The target is a peptidase S24/S26A/S26B/S26C domain-containing protein from a Halobacteriovoraceae bacterium.

Target sequence: MKITKEEFNKIKSNFKKPRQVKILTGSMDPFIKAGDRVTIRPFNSEDLKEFDTIVFWQDDKLICHFLYKKEVRSDSLVYHTKGLNSKELDSPVNEEQILGVVTAPTLPSWKKFLMRFIF

Starting nanobody, numbered sequentially along the chain: EVQLVESGGGLVQPGGSLRLSCAASGFDIVYFTMAWFRQAPGKEREFVAESSVTGIVKYGASVVGRFTMSRDDSKNTVYLQMNSLRAEDTAVYYCAAKDVLRGTTEFQYWGQGTLVTVSS

This is the structural model for those sequences.
């Protein structure tokens, strides 16, 4: 199912409380399996940390992947994301595309550190 | 608790008008594609109208030009204005909701329906 940019923008502007989202793909398996429900919350840009799991809009769909890296470009932040089972990074993500942060399930900080060696 | 409650059905003469309402509770329709379906006795459920979260509406061929769907996110309610009613519009009318964040084509929530009878 496609989500237009206009639809996403309206959803994001009204997103004030945590809610559940069903994950349809296995790109984060075994951490998040296809058919799992995850809880997401709204975020402030300063809240996003490497290897947080985020939900963002890209190519007319919502994607749930790891935040791999934040990069400063010309006074703005660009976010690089990657699925657990992906060989390559996703196309760069701007803050406007990010809906929220997954709060359940999460990885503990020590596992997030170890992910640097696997990715 | 999630509920969709339709109202405004009744008996009306051919050529008349009715306005249906569907009040949602337990969720915010701002995240949902909202739709109207209808089912006449002995027939399969028929698509009537669908409103995207941005208010773009699609209509079924049998009702286009006669029915108007709208949404009021602040009242958590959708409407179906039915004009130039015909005997073949007689059906139970259902409100339905589809969560855009689930990435599915299936409607998850359904009302219990309101009966519209078009008869002389």
């Amino acid at each position: 199912m496609k989500i237009t940019k206009e639809e996403f923008n309206k959803i994001k502007s009204n997103f004030k409380k945590p809610r559940q989202v069903k994950i349809l793909t296995g790109s984060m398996d075994p951490f998040i399996k296809a058919g799992d429900r995850v809880t997401i919350r709204p975020f402030n840009s300063e809240d996003l940390k490497e290897f947080d799991t985020i939900v963002f809009w890209q190519d007319d769909k919502l994607i749930c992947h790891f935040l791999y890296k934040k990069e400063v470009r010309s006074d703005s932040l660009v976010y690089h994301t990657k699925g657990l089972n992906s060989k390559e990074l996703d196309s760069p993500v701007n803050e406007e595309q990010i809906l929220g942060v997954v709060t359940a399930p999460t990885l503990p900080s020590w596992k997030k550190f170890l992910m640097r060696f696997i990715f | 608790e999630v509920q969709l409650v339709e109202s405004g059905g009744g008996l009306v003469q051919p050529g008349g008008s009715l306005r249906l309402s569907c009040a949602a509770s337990g969720f915010d329709i701002v995240y949902f594609t909202m739709a109207w379906f209808r089912q006449a006795p002995g027939k399969e459920r028929e698509f009537v109208a669908e409103s995207s979260v941005t208010g773009i509406v699609k209509y079924g061929a049998s009702v286009v030009g006669r029915f108007t769907m709208s949404r009021d996110d602040s009242k958590n309610t959708v409407y179906l204005q039915m004009n130039s009613l015909r005997a073949e519009d007689t059906a139970v009318y259902y409100c339905a909701a589809k969560d855009v964040l689930r990435g599915t084509t299936e409607f998850q929530y359904w009302g219990q329906g309101t009966l519209v009878t078009v008869s002389s």

All structures and effects on binding described here are computed predictions, not measurements.

## Mutant 1: Tyr31Trp and Thr104Glu

The binder's Tyr31, in CDR1, rests against target Ile11 and Arg19 and hydrogen-bonds to the backbone of Asn14. Thr104, in CDR3, only grazes target Met1. With Tyr31Trp and Thr104Glu together, the complex is predicted to weaken, so the starting design remains the baseline.

No reliable binding arrangement emerges. Tryptophan is bulkier than tyrosine and lacks its hydroxyl, while glutamate adds a charge, and either could be responsible.

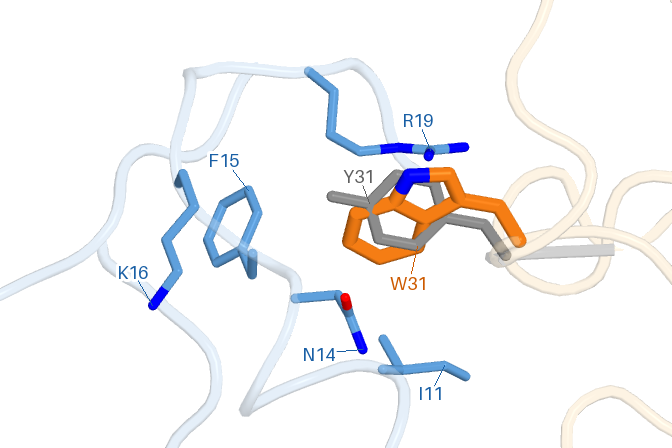
Tyr31Trp near target Ile11, Asn14, Phe15, Lys16 and Arg19, with the old side chain in gray, the new one in orange and target residues in blue. Each close-up shows one of several predicted models, with close polar atoms joined by dashes; the description keeps to bonds found in a majority of the models.

## Mutant 2: Arg102Leu

Arg102, in CDR3, lies close to two target residues that share its positive charge, Lys22 and Arg37. The Arg102Leu mutant is predicted to outperform the baseline in binding, and it becomes the new baseline.

Leu102 lies against Gln20, Val21, Lys22 and Arg37 on the target's strands. The change probably relieves repulsion while supplying a side chain that fits the surface. Lysine and arginine have hydrocarbon stems beneath their charged tips, which can make good partners for a nonpolar residue.

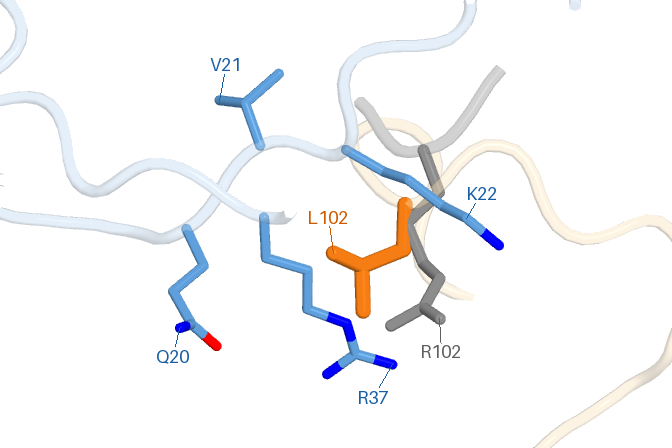
Arg102Leu beside target Gln20, Val21, Lys22 and Arg37.

## Mutant 3: Val30Ser

In the baseline, Val30 of CDR1 touches Lys10 and Asn14 on a target helix. The binder carrying Val30Ser is expected to bind less well, and valine stays.

The model cannot place this mutant with confidence. Serine is smaller and more polar than valine, so it may lose the packing against the helix without gaining a useful hydrogen bond.

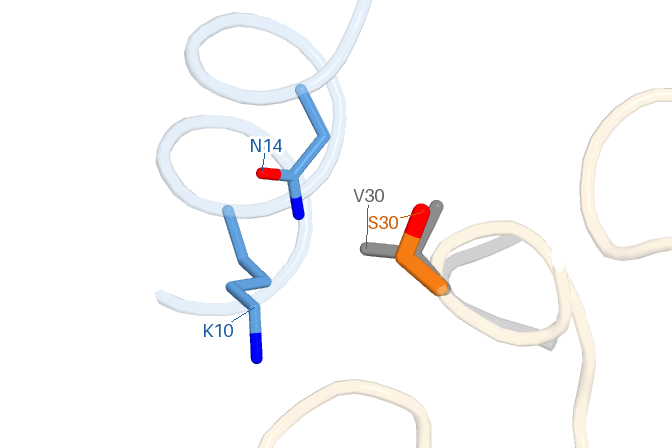
Val30Ser beside target Lys10 and Asn14.

## Mutant 4: Val53Ile and Gly103Met

Val53, in CDR2, contacts target Glu7, and its backbone hydrogen-bonds to Lys10. Gly103, in CDR3, just brushes target Met1. The mutant combining Val53Ile and Gly103Met is predicted to have higher affinity, and both changes enter the baseline.

Ile53 keeps the old interactions and also reaches Ile11, while Met103 settles against Met1, Ile3 and Leu24. Elsewhere, the binder's Tyr31 gains packing with Asn14, but its Val100 loses Ile11 and its Leu102 loses Val21. Both larger side chains plausibly help by covering nonpolar target surface, although this mutant cannot divide the credit between them.

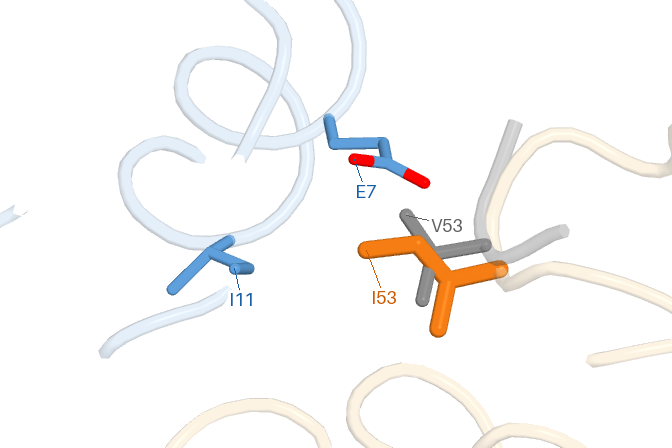
Val53Ile beside target Glu7 and Ile11.

## Mutant 5: Thr54Pro

Thr54, in CDR2, sits against Glu6 and Glu7 in the target's helical region. The prediction for Thr54Pro is a large drop in affinity, and the change is discarded.

No dependable model of the complex results. Proline removes both the hydroxyl and the backbone NH, and its ring restricts the backbone. It may therefore distort the loop that also holds the binder's Ile53 against the helix.

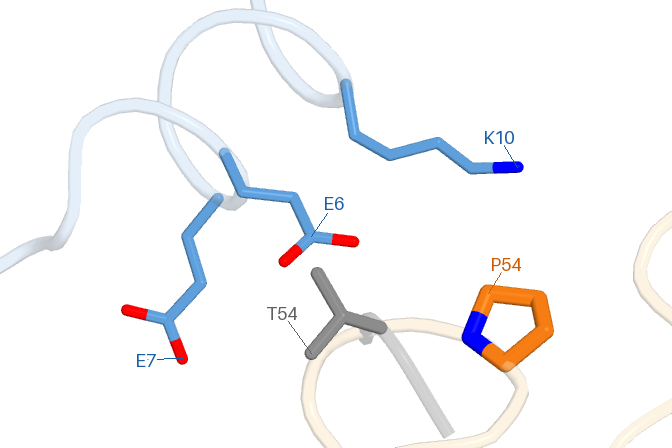
Thr54Pro beside target Glu6, Glu7 and Lys10.

## Mutant 6: Asp99Glu

The binder's Asp99, in CDR3, forms a salt bridge with target Arg19. The Asp99Glu mutant shows greatly improved predicted binding and takes over as the baseline.

Glu99 makes the same salt bridge, and the binder's Leu101 no longer lies against Arg19. These contacts alone do not explain so large a gain. Glutamate is one methylene longer than aspartate and may meet the arginine with better geometry or less strain on the loop.

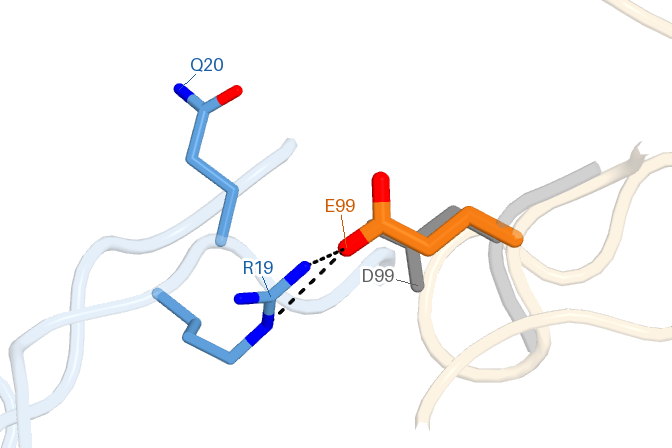
Asp99Glu beside target Arg19 and Gln20.

## Mutant 7: Phe32Tyr

Phe32, in CDR1, makes only glancing contact with target Arg19. With Phe32Tyr, the modelled complex holds together about as well as before, and the baseline keeps phenylalanine.

Tyr32 touches Arg19 just as lightly. The added hydroxyl apparently finds no useful partner at this edge of the interface.

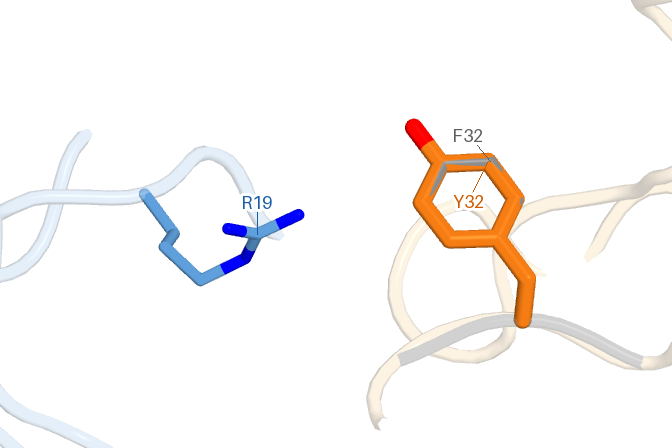
Phe32Tyr near target Arg19.

## Mutant 8: Thr54Lys and Leu102Asp

The binder's Thr54 contacts target Glu6 and Glu7, and its Leu102 now contacts Gln20 and Arg37. Predicted binding of the Thr54Lys and Leu102Asp double mutant falls far below the baseline, and neither change is kept.

The mutant has no convincing docked position, even though each new charge is opposite to that of nearby target residues. Charged groups give up favorable interactions with water when buried, and poorly aligned salt bridges may not repay that cost. The loss could come from either site or both.

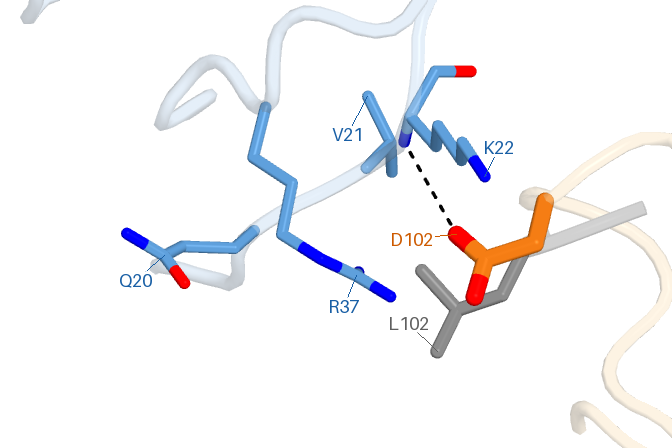
Leu102Asp beside target Gln20, Val21, Lys22 and Arg37.

## Mutant 9: Val30Thr and Leu101Lys

The binder's Val30 lies against target Lys10 and Asn14. Leu101, in CDR3, packs against target Ile11 and Val21 and makes a backbone-to-backbone hydrogen bond with Lys22. Carrying Val30Thr and Leu101Lys, the binder is expected to do much worse than the baseline, which stands.

Its placement on the target is uncertain. Lysine would bring a positive charge to a nonpolar patch flanked by basic residues, a likely mismatch. However, threonine adds polarity where serine was already unfavorable, so it may contribute as well.

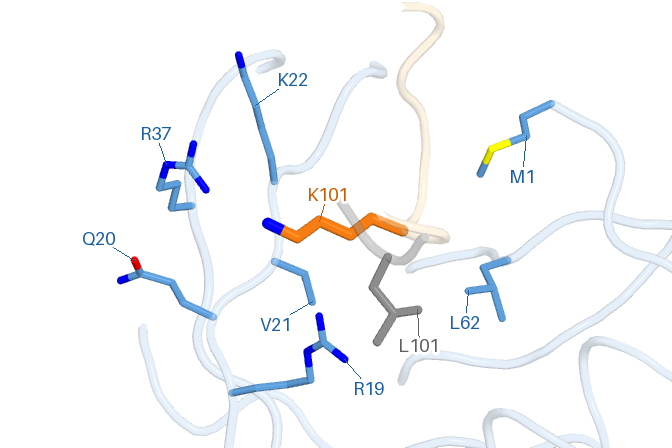
Leu101Lys near target Met1, Arg19, Gln20, Val21, Lys22, Arg37 and Leu62.

## Mutant 10: Leu102Phe

The binder's Leu102 rests on target Gln20 and Arg37. Leu102Phe is predicted to lower affinity, so leucine is retained.

Phe102 touches the same two residues, which leaves the decline without an obvious cause. A broad, rigid ring may simply fit less well than leucine's branched chain. Nonpolar character alone does not seem to be enough here.

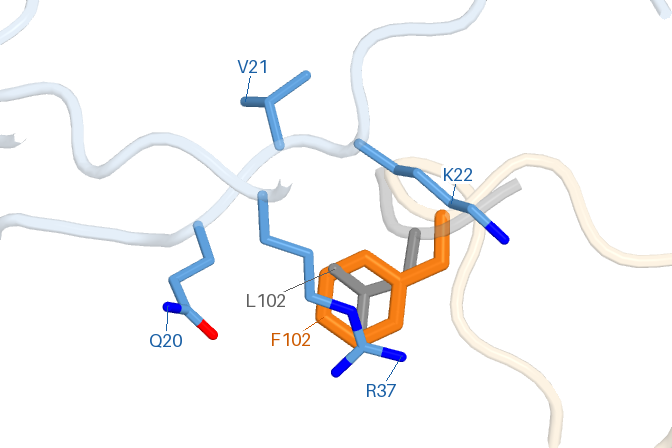
Leu102Phe beside target Gln20, Val21, Lys22 and Arg37.

## Mutant 11: Lys98Arg

Lys98, in CDR3, touches target Met1 in the starting design but has no consistent partner in the current baseline. The computed effect of Lys98Arg on affinity is roughly neutral, and lysine stays.

Arg98 also makes no lasting contact. Exchanging one long, positive side chain for another probably matters little when neither engages the target.

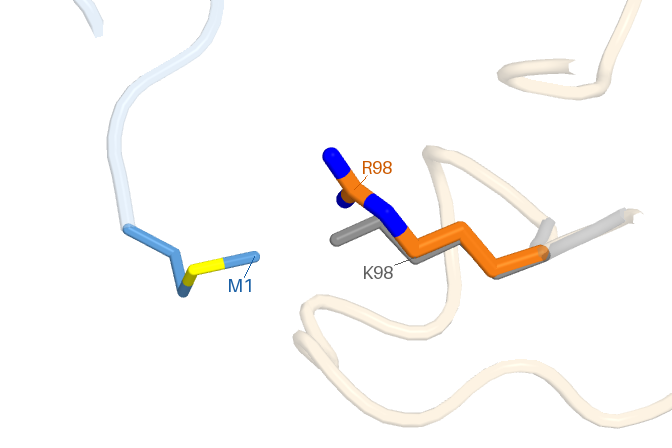
Lys98Arg near target Met1.

## Mutant 12: Met103Glu

In the current baseline, the binder's Met103 spans target Met1, Ile3, Lys22 and Leu24. The Met103Glu mutant shows reduced predicted binding and is set aside.

Glu103 retains only Met1 and Leu24, and it forms no salt bridge with Lys22. The binder's Val100 also loses Ile3, while its Tyr31 gains a hydrogen bond to the backbone of target Phe15. A carboxylate probably suits this largely nonpolar patch poorly. The result suggests that methionine contributes in its own right.

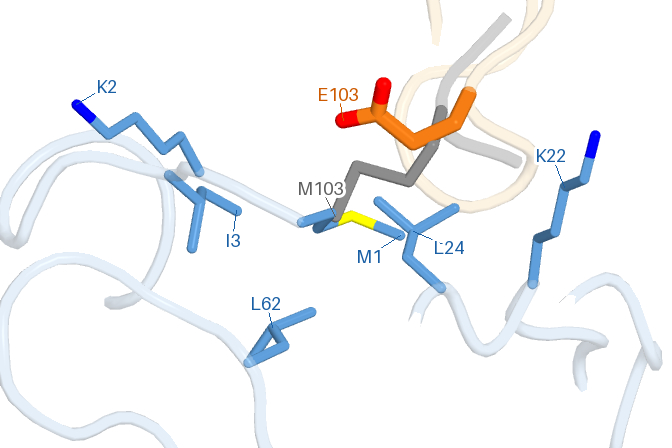
Met103Glu near target Met1, Lys2, Ile3, Lys22, Leu24 and Leu62.

## Mutant 13: Met103Val

Met103Val puts a shorter, branched side chain where the binder's methionine meets target Met1, Ile3, Lys22 and Leu24. The change is predicted to weaken the complex, and the baseline is unaltered.

Val103 keeps three of these partners but misses Ile3. The binder's Val100 again loses Ile3 too, although its Leu101 picks up Met1. Since glutamate and valine both give up Ile3, the site appears to need length and nonpolar character together.

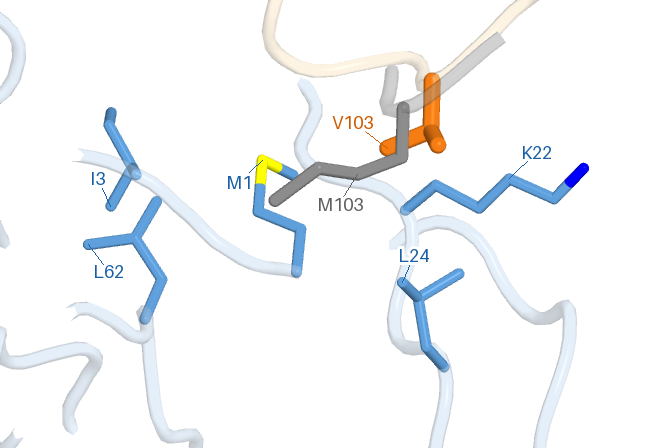
Met103Val near target Met1, Ile3, Lys22, Leu24 and Leu62.

## Mutant 14: Leu101Ile and Leu102Glu

The binder's Leu101 contacts target Ile11 and Val21 and hydrogen-bonds to Lys22 through the backbones, while Leu102 contacts Gln20 and Arg37. With Leu101Ile and Leu102Glu, predicted binding trails the baseline by a wide margin, and both leucines remain.

No trustworthy arrangement of the complex is found. Isoleucine branches nearer the backbone and could disturb the fit against the target strand, while glutamate replaces nonpolar packing with a charge. Both acidic residues tried at 102 accompany large losses, but neither is tested alone.

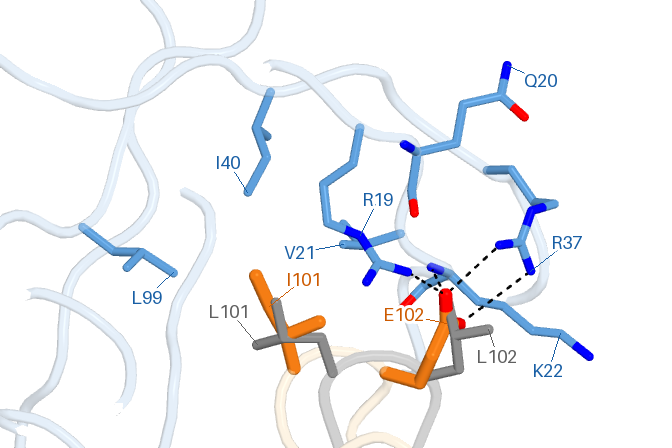
Leu101Ile and Leu102Glu near target Arg19, Gln20, Val21, Lys22, Arg37, Ile40 and Leu99.

## Mutant 15: Tyr31Glu

The binder's Tyr31 lies against target Ile11, Asn14 and Arg19 and hydrogen-bonds to the Asn14 backbone. The binder with Tyr31Glu is expected to bind far less well than the baseline, so tyrosine is kept.

Glu31 forms a salt bridge with Arg19 but loses the ring's packing and the hydrogen bond. The binder's Glu99 also loses its own bridge to Arg19, and its Val100 loses Ile3. The two glutamates seem to compete for one arginine, so the new ion pair merely displaces an existing one.

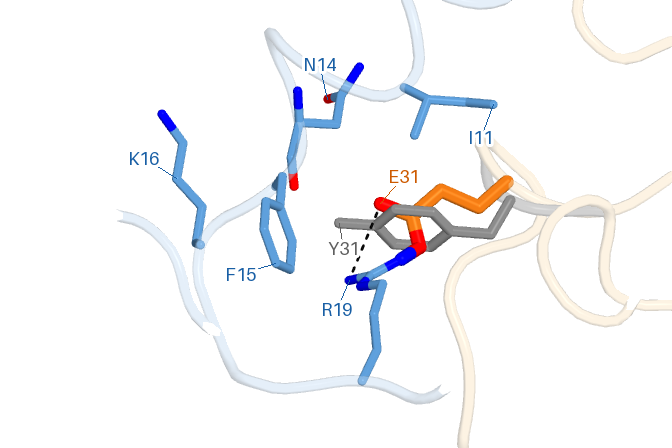
Tyr31Glu near target Ile11, Asn14, Phe15, Lys16 and Arg19.

## Mutant 16: Tyr31Val and Met103Thr

The binder's Tyr31 covers target Ile11, Asn14 and Arg19, and its Met103 covers Met1, Ile3, Lys22 and Leu24. Together, Tyr31Val and Met103Thr are predicted to lower affinity sharply, and neither is adopted.

Val31 only skims Ile11 and Asn14, with no hydrogen bond, and Thr103 holds on to Met1 alone. Both side chains appear too short for their sites, although their separate costs are unknown.

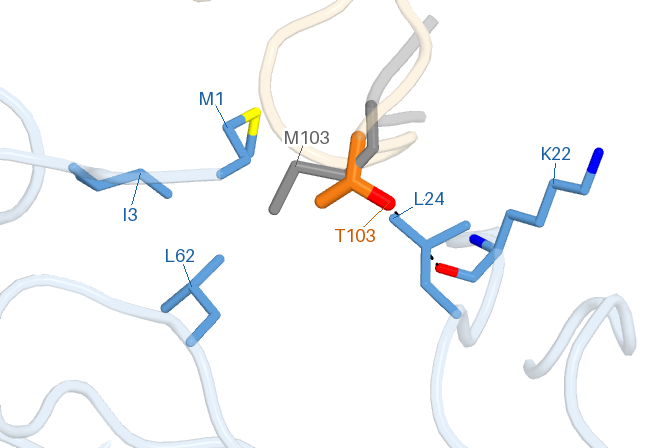
Met103Thr near target Met1, Ile3, Lys22, Leu24 and Leu62.

## The resulting design

The best design is mutant 6, which carries Val53Ile, Asp99Glu, Arg102Leu and Gly103Met. Its interface is modelled with confidence, and it is predicted to bind far better than the starting nanobody.

Final sequence: EVQLVESGGGLVQPGGSLRLSCAASGFDIVYFTMAWFRQAPGKEREFVAESSITGIVKYGASVVGRFTMSRDDSKNTVYLQMNSLRAEDTAVYYCAAKEVLLMTTEFQYWGQGTLVTVSS

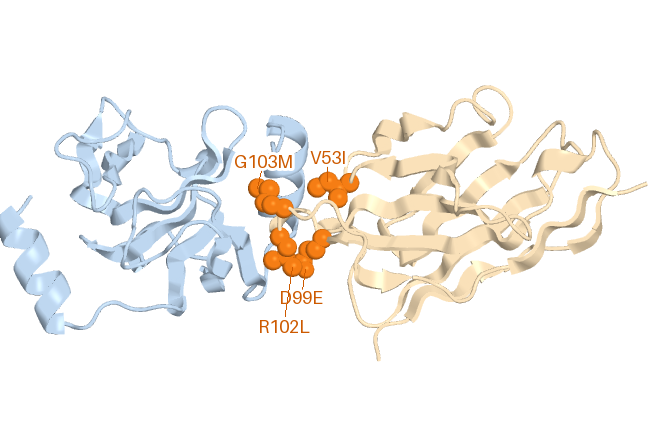
The whole final complex, with the target in pale blue, the binder in pale orange and side chains that differ from the start as orange spheres.

## What the target favors

Along the target's helical region, the predictions favor the binder's Val30 against Lys10 and Asn14, and Tyr31 for its broad packing and hydrogen bond. Ile53 reaches Ile11, though its benefit is seen only alongside Met103, and Thr54 rests on Glu6 and Glu7. Framework Asp73 pairs with target Lys10 but is never varied.

In CDR3, the predictions favor a glutamate at 99 to pair with target Arg19, followed by a nonpolar stretch. Val100 covers Ile3 and Ile11, and Leu101 covers Ile11 and Val21 while its backbone binds that of Lys22. Leucine at 102 suits Gln20 and Arg37, and a long, flexible methionine at 103 spans the patch formed by Met1, Ile3, Lys22 and Leu24. Binder positions 32 and 98 tolerate the conservative changes tried, without gain.

The predictions disfavor serine at 30, an acid at 31, proline at 54, arginine or phenylalanine at 102, and short or acidic residues at 103. Although the target's surface carries many charges, every mutant that replaces a packing side chain with a charged one is predicted to bind worse. Close, mostly nonpolar packing around a few well-placed salt bridges is the favored pattern.